# Substitutions in a minibinder against a Pseudonocardia nuclear transport factor 2 family protein

Target sequence: MTDIQAFADRYVAIWNEADPATRRAAVDELWAPDATEYTDTREHRGHAALRERVRSSHDELVADKGYRFHRDGPAHGHHGTVAFRAVMRPAAGGDVEWSALIVARLDDEGRIREDHQFALAP

Starting binder: MEFSEEVFEDLWELAKRYGVKDKEHFRKKLIIYIAANGMTLEEFVEDVKELVRRGDKRALRRLFEEVGL

A model of the two together, with the target as the first chain:
């Protein structure tokens, strides 16, 4: 892992990416093939599940509702783990409507083995 | 995401019993909650039904608080 700030930015950017092919490719590059993403209520294991999980959240929140995701503050990292906060707010302007702490464990190639999204109060 | 109005109304009636005050705010937060977790409305409803079946009022209160984040 060469730049934890760039990793956090790539992570956030995938959720905002409107082009389906570009978004799917980014999923495959960002997560290891057998990776799991955990949310407060669900887990999504493997590239096929991750592509669908990212697609559905993007389509509902970004494409349909006009929200946009941003990193909130710097990323922190050590021992192959990166942590940062992310927020979601209307692209046209407005209050934060969703916030989370993101914690990702990376493999030796810098891809996610496991990540957790912990929802926070905005 | 499109909600069946009947399903949403049932969820709203339950949410009111757990302290949720603003119906349209709840609708917005519910959409965000479901989408941010990568789940479907049906999956959320099944989670709620399980908590109701168990009589787990503390977990229901926590759930509606989490939705309102």
């Amino acid at each position: 892992m060469t730049d934890i700030q760039a990793f956090a930015d790539r992570y956030v950017a995938i959720w905002n990416e409107a082009d389906p092919a570009t978004r799917r490719a980014a999923v495959d590059e960002l997560w290891a093939p057998d990776a799991t993403e955990y949310t407060d209520t669900r887990e999504h294991r493997g590239h096929a599940a991750l592509r669908e999980r990212v697609r559905s959240s993007h389509d509902e929140l970004v494409a349909d509702k006009g929200y946009r995701f941003h990193r909130d503050g710097p990323a922190h990292g050590h021992h192959g783990t990166v942590a940062f906060r992310a927020v979601m707010r209307p692209a046209a302007g407005g209050d934060v409507e969703w916030s989370a702490l993101i914690v990702a464990r990376l493999d030796d190639e810098g891809r996610i083995r496991e990540d957790h999204q912990f929802a926070l109060a905005p | 995401m499109e909600f069946s109005e009947e399903v949403f109304e049932d969820l709203w009636e339950l949410a009111k019993r757990y302290g949720v005050k603003d119906k349209e705010h709840f609708r917005k937060k519910l959409i965000i909650y479901i989408a941010a977790n990568g789940m479907t409305l049906e999956e959320f409803v099944e989670d709620v039904k399980e908590l109701v079946r168990r009589g787990d009022k503390r977990a229901l209160r926590r759930l509606f608080e989490e939705v309102g984040l």

Every structure and binding outcome here is a model's output, not a measurement.

## p.Met39Ile/p.Asp47Glu

Suppose I introduce p.Met39Ile/p.Asp47Glu into the binder. What happens to binding?

Predicted binding decreases sharply. Ile39, in a binder loop, rests against target Arg42 as methionine does, but Glu47 in helix 3 lacks the aspartate's salt bridge to that arginine. Binder Met1, Lys29 and Tyr33 also lose contacts, suggesting a wider shift. The starting design remains the current lead.

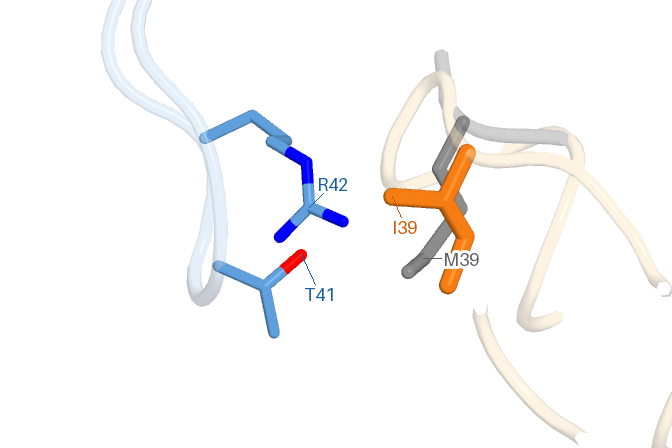
Close-up of p.Met39Ile near target Thr41 and Arg42, with the old side chain gray, the new one orange and target residues blue. These views use one predicted model apiece and draw its polar contacts as dashes; the text follows the consensus of the predictions, so the two can differ.

## p.Lys28Asp/p.Leu69Phe

If I introduce p.Lys28Asp/p.Leu69Phe, does binding go down?

Yes, it is predicted to drop. Lys28, in binder helix 2, forms a salt bridge with target Glu97, which a negatively charged aspartate cannot do. At the binder's C-terminus, Phe69 gives up the leucine's packing against target Ala119, Leu120 and Ala121. Either loss could be responsible.

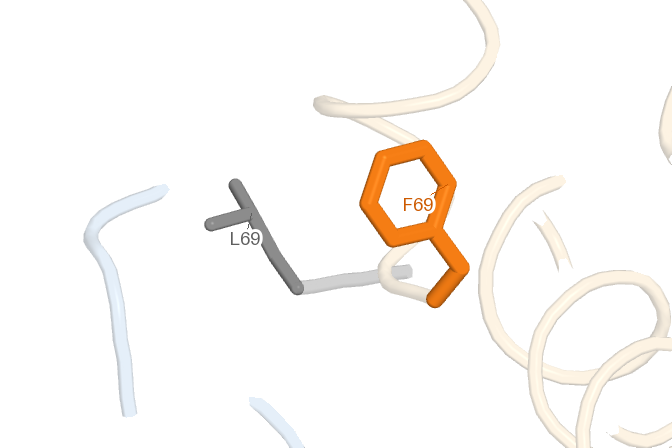
Close-up of p.Leu69Phe, with the old binder laid onto the new pose and no target residue near enough to draw.

## p.Met1Asn/p.Lys29Met

Does the p.Met1Asn/p.Lys29Met variant gain or lose affinity for the target?

It loses predicted affinity. The binder's Lys29 hydrogen-bonds to the backbone of target Glu97, whereas methionine has no side-chain donor and only grazes it. The backbone hydrogen bond from binder position 1 to target Glu60 also disappears, so the two effects cannot be separated.

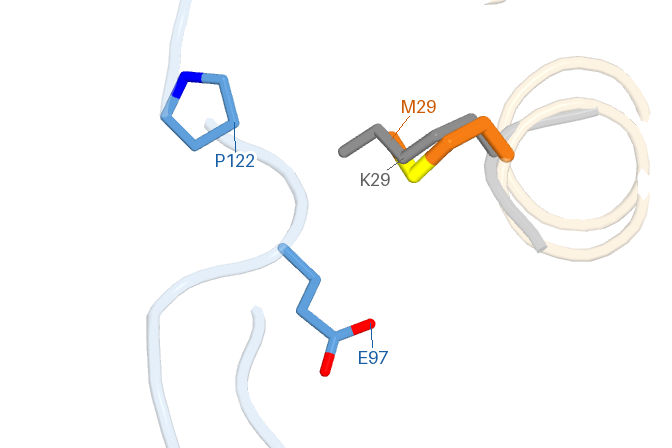
Close-up of p.Lys29Met with target Glu97 and Pro122.

## p.Met1Tyr/p.Asn37Thr

What happens to binding with p.Met1Tyr/p.Asn37Thr?

Modelled binding decreases. Asn37, at the end of binder helix 2, makes side-chain hydrogen bonds with the target loop of Thr39, Asp40 and Thr41. Threonine keeps only a backbone bond to Thr39 and leans on target Trp98, probably lacking the amide's reach. Binder Tyr1 also loses the bond to target Glu60.

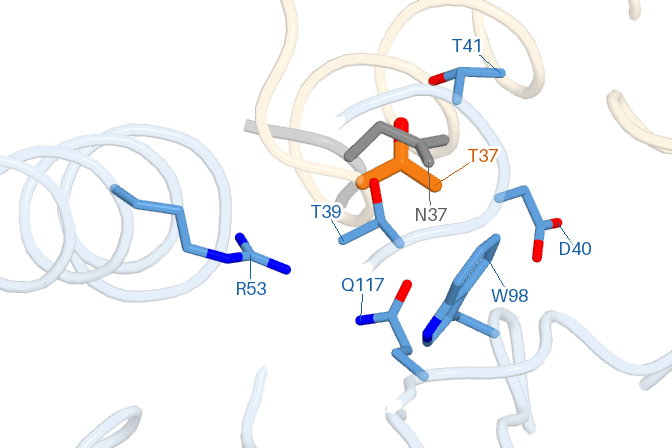
Close-up of p.Asn37Thr with target Thr39, Asp40, Thr41 and Trp98.

## p.Ile32Gln/p.Phe44Trp

Does binding go down if I introduce p.Ile32Gln/p.Phe44Trp?

Yes, the predicted drop is large. Ile32, in binder helix 2, nestles against target Tyr67, Met88 and Trp98. Glutamine hydrogen-bonds to target Tyr67 and Glu97 but retains packing only with Met88, likely a poor trade on a hydrophobic patch. Binder position 44 makes no lasting target contact either way, though tryptophan could strain the fold.

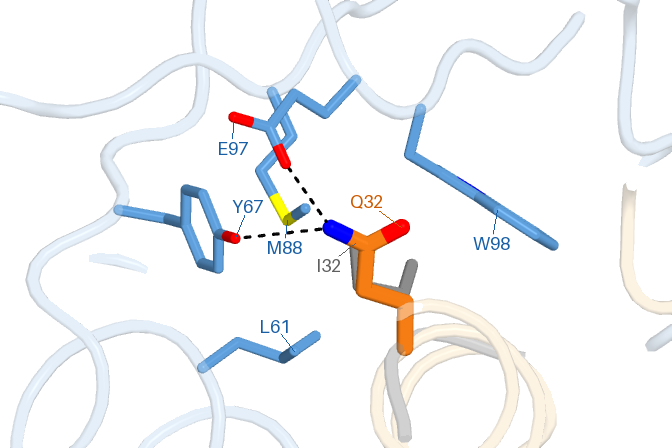
Close-up of p.Ile32Gln with target Tyr67, Met88, Glu97 and Trp98.

## p.Ile32Arg/p.Asp47Gln

Is affinity gained or lost with p.Ile32Arg/p.Asp47Gln?

Much of the predicted affinity is lost, and the binder cannot be placed reliably, so its new contacts are unknown. Plausibly, Arg32 brings a long, charged side chain to the target's hydrophobic patch, while Gln47 removes a charge that pairs with target Arg42.

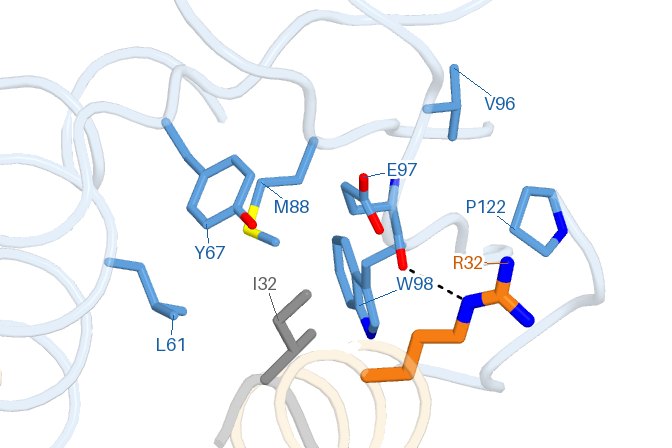
Close-up of p.Ile32Arg with target Tyr67, Met88 and Trp98.

## p.Asn37Gln/p.Glu66Met

Say I introduce p.Asn37Gln/p.Glu66Met. What happens to binding?

Predicted binding stays about level. The binder's Gln37 preserves the amide and hydrogen-bonds to target Thr39, Asp40 and Thr41. Met66, in helix 4, newly packs against target Ala119, Leu120 and Ala121, but binder Ile31, Tyr33 and Leu69 each lose some packing. Gains and losses may cancel, and the starting design is still the current lead.

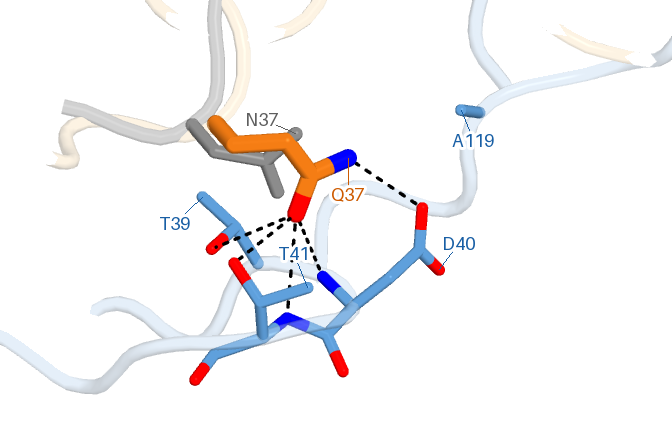
Close-up of p.Asn37Gln with target Thr39, Asp40 and Thr41.

## p.Ala36Glu/p.Glu43Ser

With p.Ala36Glu/p.Glu43Ser, does binding go down?

Yes, it falls steeply in the prediction, and no trustworthy arrangement of the complex emerges. The binder's small Ala36 lies against target Trp98, where a glutamate may not fit. Serine at binder position 43 also lacks the charge for the glutamate's salt bridge with target Arg42.

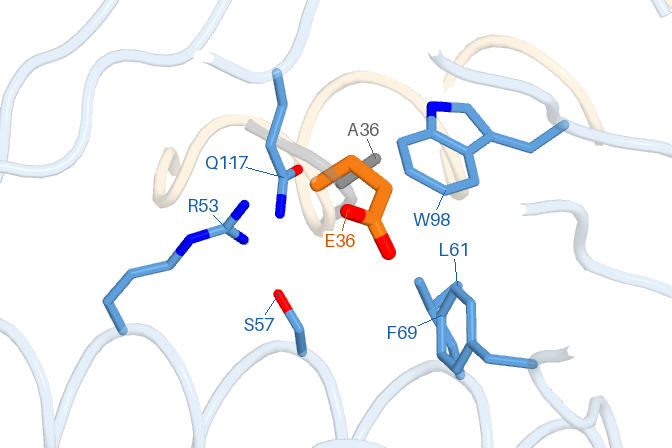
Close-up of p.Ala36Glu with target Arg53, Trp98 and Gln117.

## p.Lys29Ile/p.Ala35Ser

Does the p.Lys29Ile/p.Ala35Ser variant gain or lose affinity?

It is expected to lose affinity. Ser35, in binder helix 2, keeps the alanine's backbone bond to target Ser57 and its packing against Glu60 and Leu61. The clearer change is at binder Ile29, which cannot make the lysine's hydrogen bond to target Glu97, although serine's polarity may also matter.

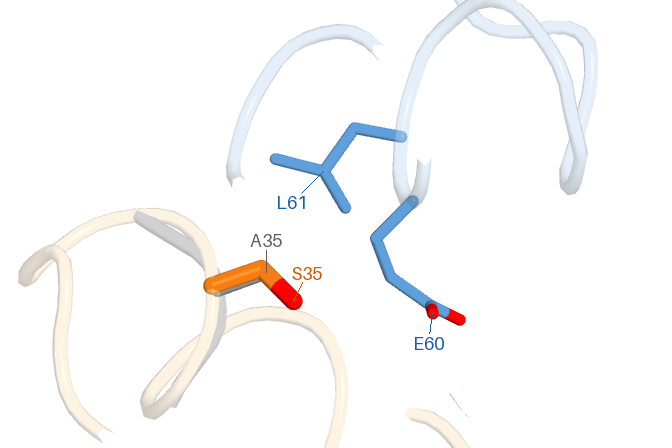
Close-up of p.Ala35Ser with target Glu60 and Leu61.

## p.Asn37Gln/p.Gly68Met

What does p.Asn37Gln/p.Gly68Met do to binding?

Predicted binding increases, and this variant becomes the current lead. Binder Gln37 again engages target Thr39, Asp40 and Thr41, while the backbones of binder Ala35 and Gly38 gain hydrogen bonds to target Arg53 and His44, respectively. Met68 has no persistent target contact but may steady helix 4 better than glycine. Since Gln37 brings no gain alongside p.Glu66Met, it cannot take sole credit.

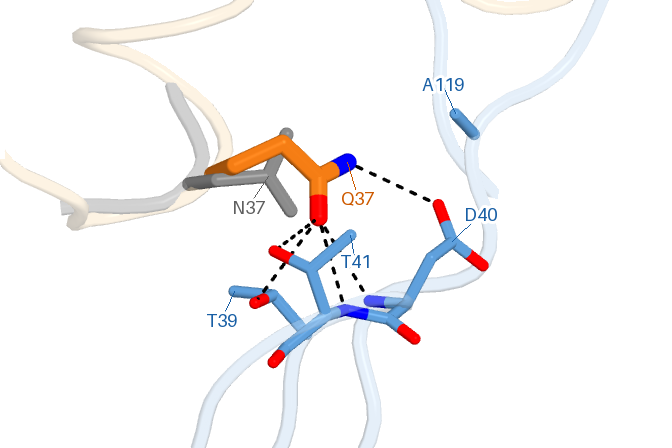
Close-up of p.Asn37Gln with target Thr39, Asp40, Thr41 and Ala119.

## p.Ala35Val/p.Leu63Val

If I add p.Ala35Val/p.Leu63Val to the current lead, does binding go down?

No, it is predicted to go up, and both substitutions are carried forward. Binder Val35 trades the backbone bond to target Ser57 for packing against it, while keeping its contacts with Arg53, Glu60 and Leu61. The larger nonpolar side chain probably fits this target helix more snugly. Binder position 63 stays off the interface, but an indirect contribution is possible.

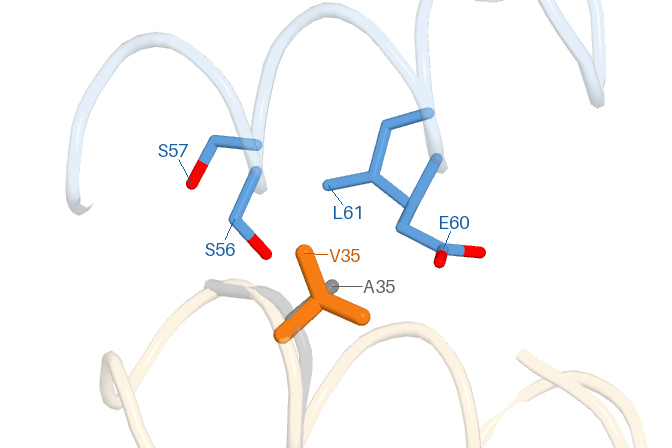
Close-up of p.Ala35Val with target Ser56, Ser57, Glu60 and Leu61.

## p.Lys16Gln/p.Asp47Glu

Does p.Lys16Gln/p.Asp47Glu bring a gain or a loss of affinity?

Neither; computed affinity is essentially unchanged, and the current lead stands. Position 16, in binder helix 1, does not engage the target. This time binder Glu47 keeps the salt bridge with target Arg42, so either acidic side chain can reach it in this background.

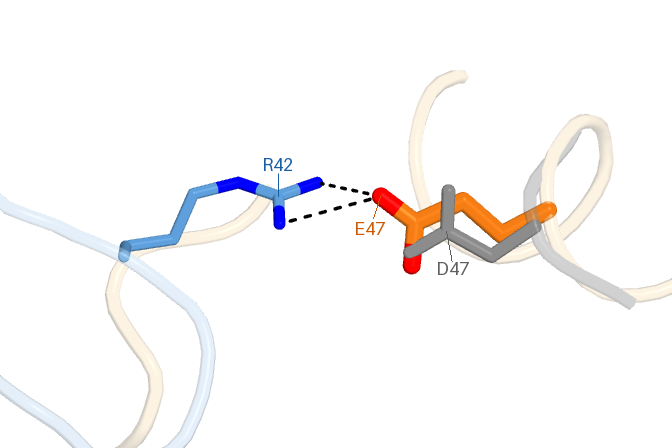
Close-up of p.Asp47Glu with target Arg42.

## p.Lys23Glu/p.Asp47Glu

Suppose I introduce p.Lys23Glu/p.Asp47Glu. What happens to binding?

Modelled binding stays put. The charge reversal at binder position 23 lies outside the interface, and Glu47 again pairs with target Arg42. This casts suspicion on p.Met39Ile for the first variant's decline, although that variant has a different background.

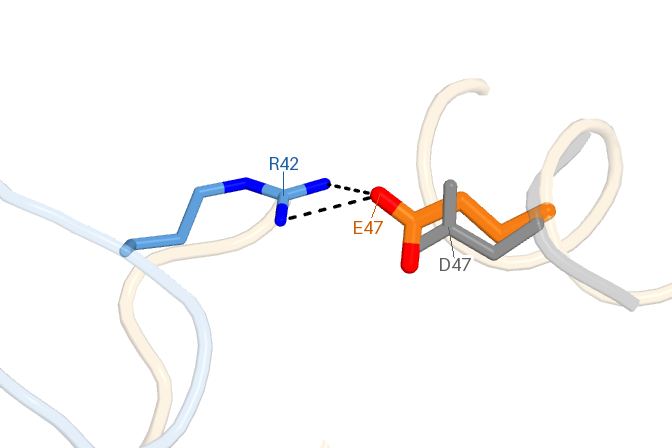
Close-up of p.Asp47Glu beside target Arg42.

## p.Glu65Ser/p.Glu66Met

Does binding go down with p.Glu65Ser/p.Glu66Met?

No, it holds steady in the prediction. Neither glutamate in binder helix 4 has a lasting target contact. Ser65 adds none, and Met66 merely brushes target Asp40 and Ala119. Binder Leu69 picks up packing against target Leu120, with no evident benefit.

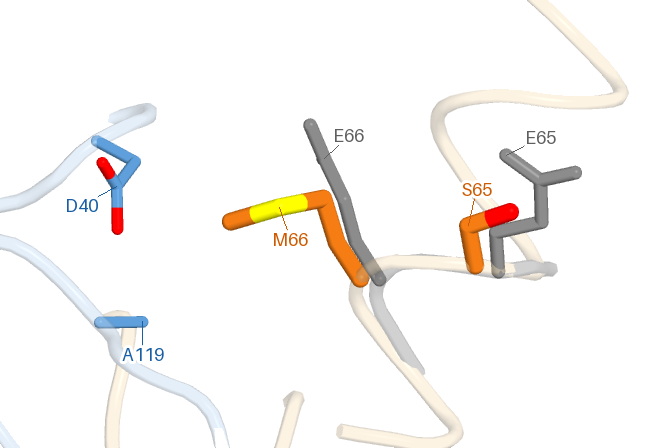
Close-up of p.Glu65Ser/p.Glu66Met with target Asp40 and Ala119.

## p.Gln37Glu/p.Gly38Ala

Does the p.Gln37Glu/p.Gly38Ala variant gain or lose affinity?

It loses predicted affinity by a wide margin. Binder Glu37 keeps much of the glutamine's hydrogen bonding but sets a negative charge beside target Asp40, where repulsion is likely. Binder Ala38 retains the backbone bond to target His44 and adds packing against His44 and Arg53, yet may strain a turn suited to glycine.

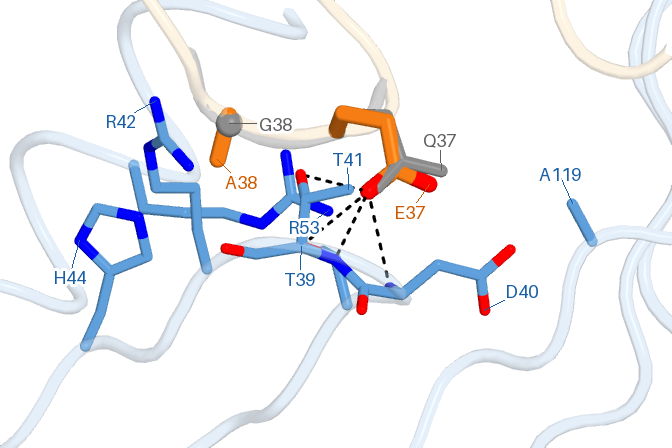
Close-up of p.Gln37Glu/p.Gly38Ala with target Asp40, His44 and Arg53.

## p.Met1Asn/p.Met39Trp

What happens to binding if I introduce p.Met1Asn/p.Met39Trp?

Predicted binding stays about the same. Binder Trp39 keeps the packing against target Arg42 and adds packing and a hydrogen bond with Thr41. That may offset several losses: the bond from binder position 1 to target Glu60, Lys29's bond to target Glu97, and Asp47's salt bridge. None of these appears indispensable.

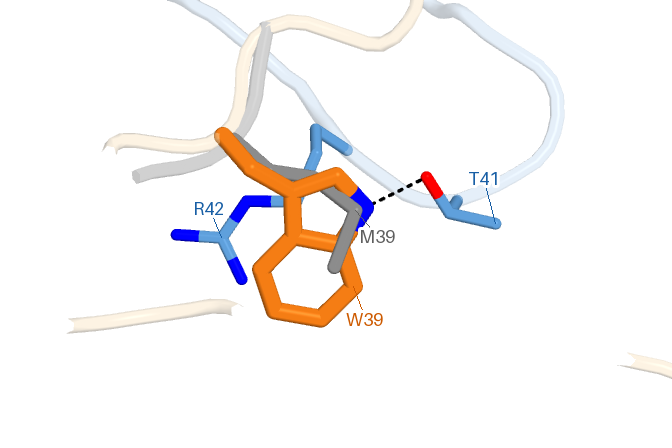
Close-up of p.Met39Trp with target Thr41 and Arg42.

## p.Gln37Leu/p.Glu43Arg

If I introduce p.Gln37Leu/p.Glu43Arg, does binding go down?

Yes, it is predicted to drop heavily. Binder Leu37 still lies against target Asp40 but cannot make the glutamine's side-chain hydrogen bonds, and Gly38 loses its bond to target His44. Binder Arg43 replaces a salt bridge with a positive charge next to target Arg42. Both substitutions probably hurt.

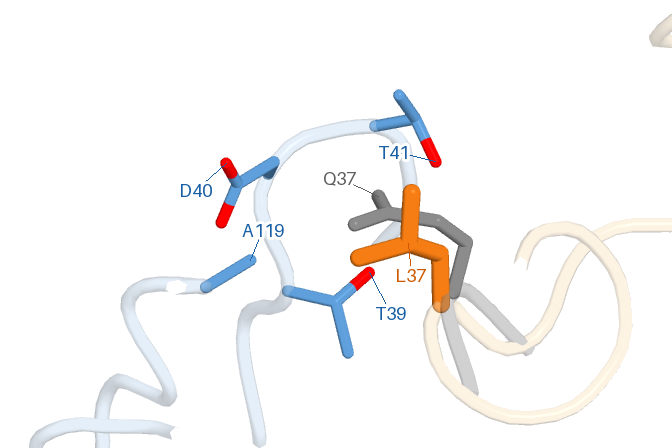
Close-up of p.Gln37Leu with target Thr39, Asp40 and Thr41.

## The resulting binder

The best design overall carries p.Ala35Val/p.Asn37Gln/p.Leu63Val/p.Gly68Met. It is predicted to bind better than the starting design, with a confidently modelled interface.

Its sequence: MEFSEEVFEDLWELAKRYGVKDKEHFRKKLIIYIVAQGMTLEEFVEDVKELVRRGDKRALRRVFEEVML

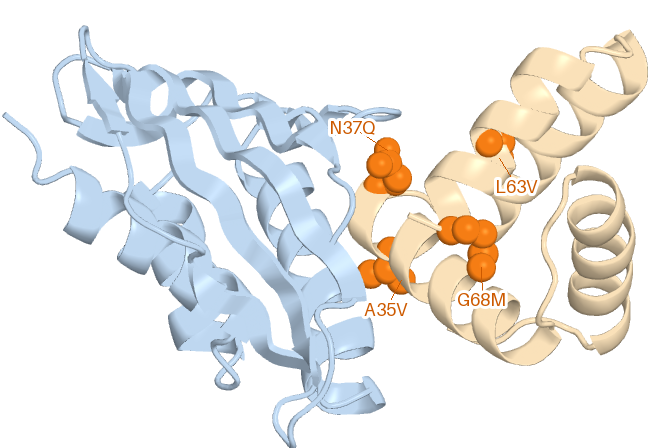
The whole final complex, with the target pale blue, the binder pale orange and side chains that differ from the start as orange spheres.

## What does this target want from a binder?

Because the substitutions come in pairs, preferences at single positions are inferences. Along binder helix 2, the predictions favor hydrophobic Ile32 against target Tyr67, Met88 and Trp98, valine at 35 against Ser57, Glu60 and Leu61, and small Ala36 against Trp98. Binder position 37 suits a neutral amide that hydrogen-bonds to the target loop from Thr39 to Thr41, followed by glycine at 38.

Around this core, they favor binder lysines at 28 and 29 facing target Glu97. Target Arg42 is well matched by methionine or tryptophan at binder position 39, glutamate at 43 and either acid at 47. Binder Leu69 supplies packing against target Ala119 and Ala121, while Val63 and Met68 may help indirectly.

The predictions argue against polar or charged side chains at binder position 32, glutamate at 36, threonine, leucine or glutamate at 37, and possibly isoleucine at 39. They also disfavor placing like charges beside target Asp40, Arg42 or Glu97.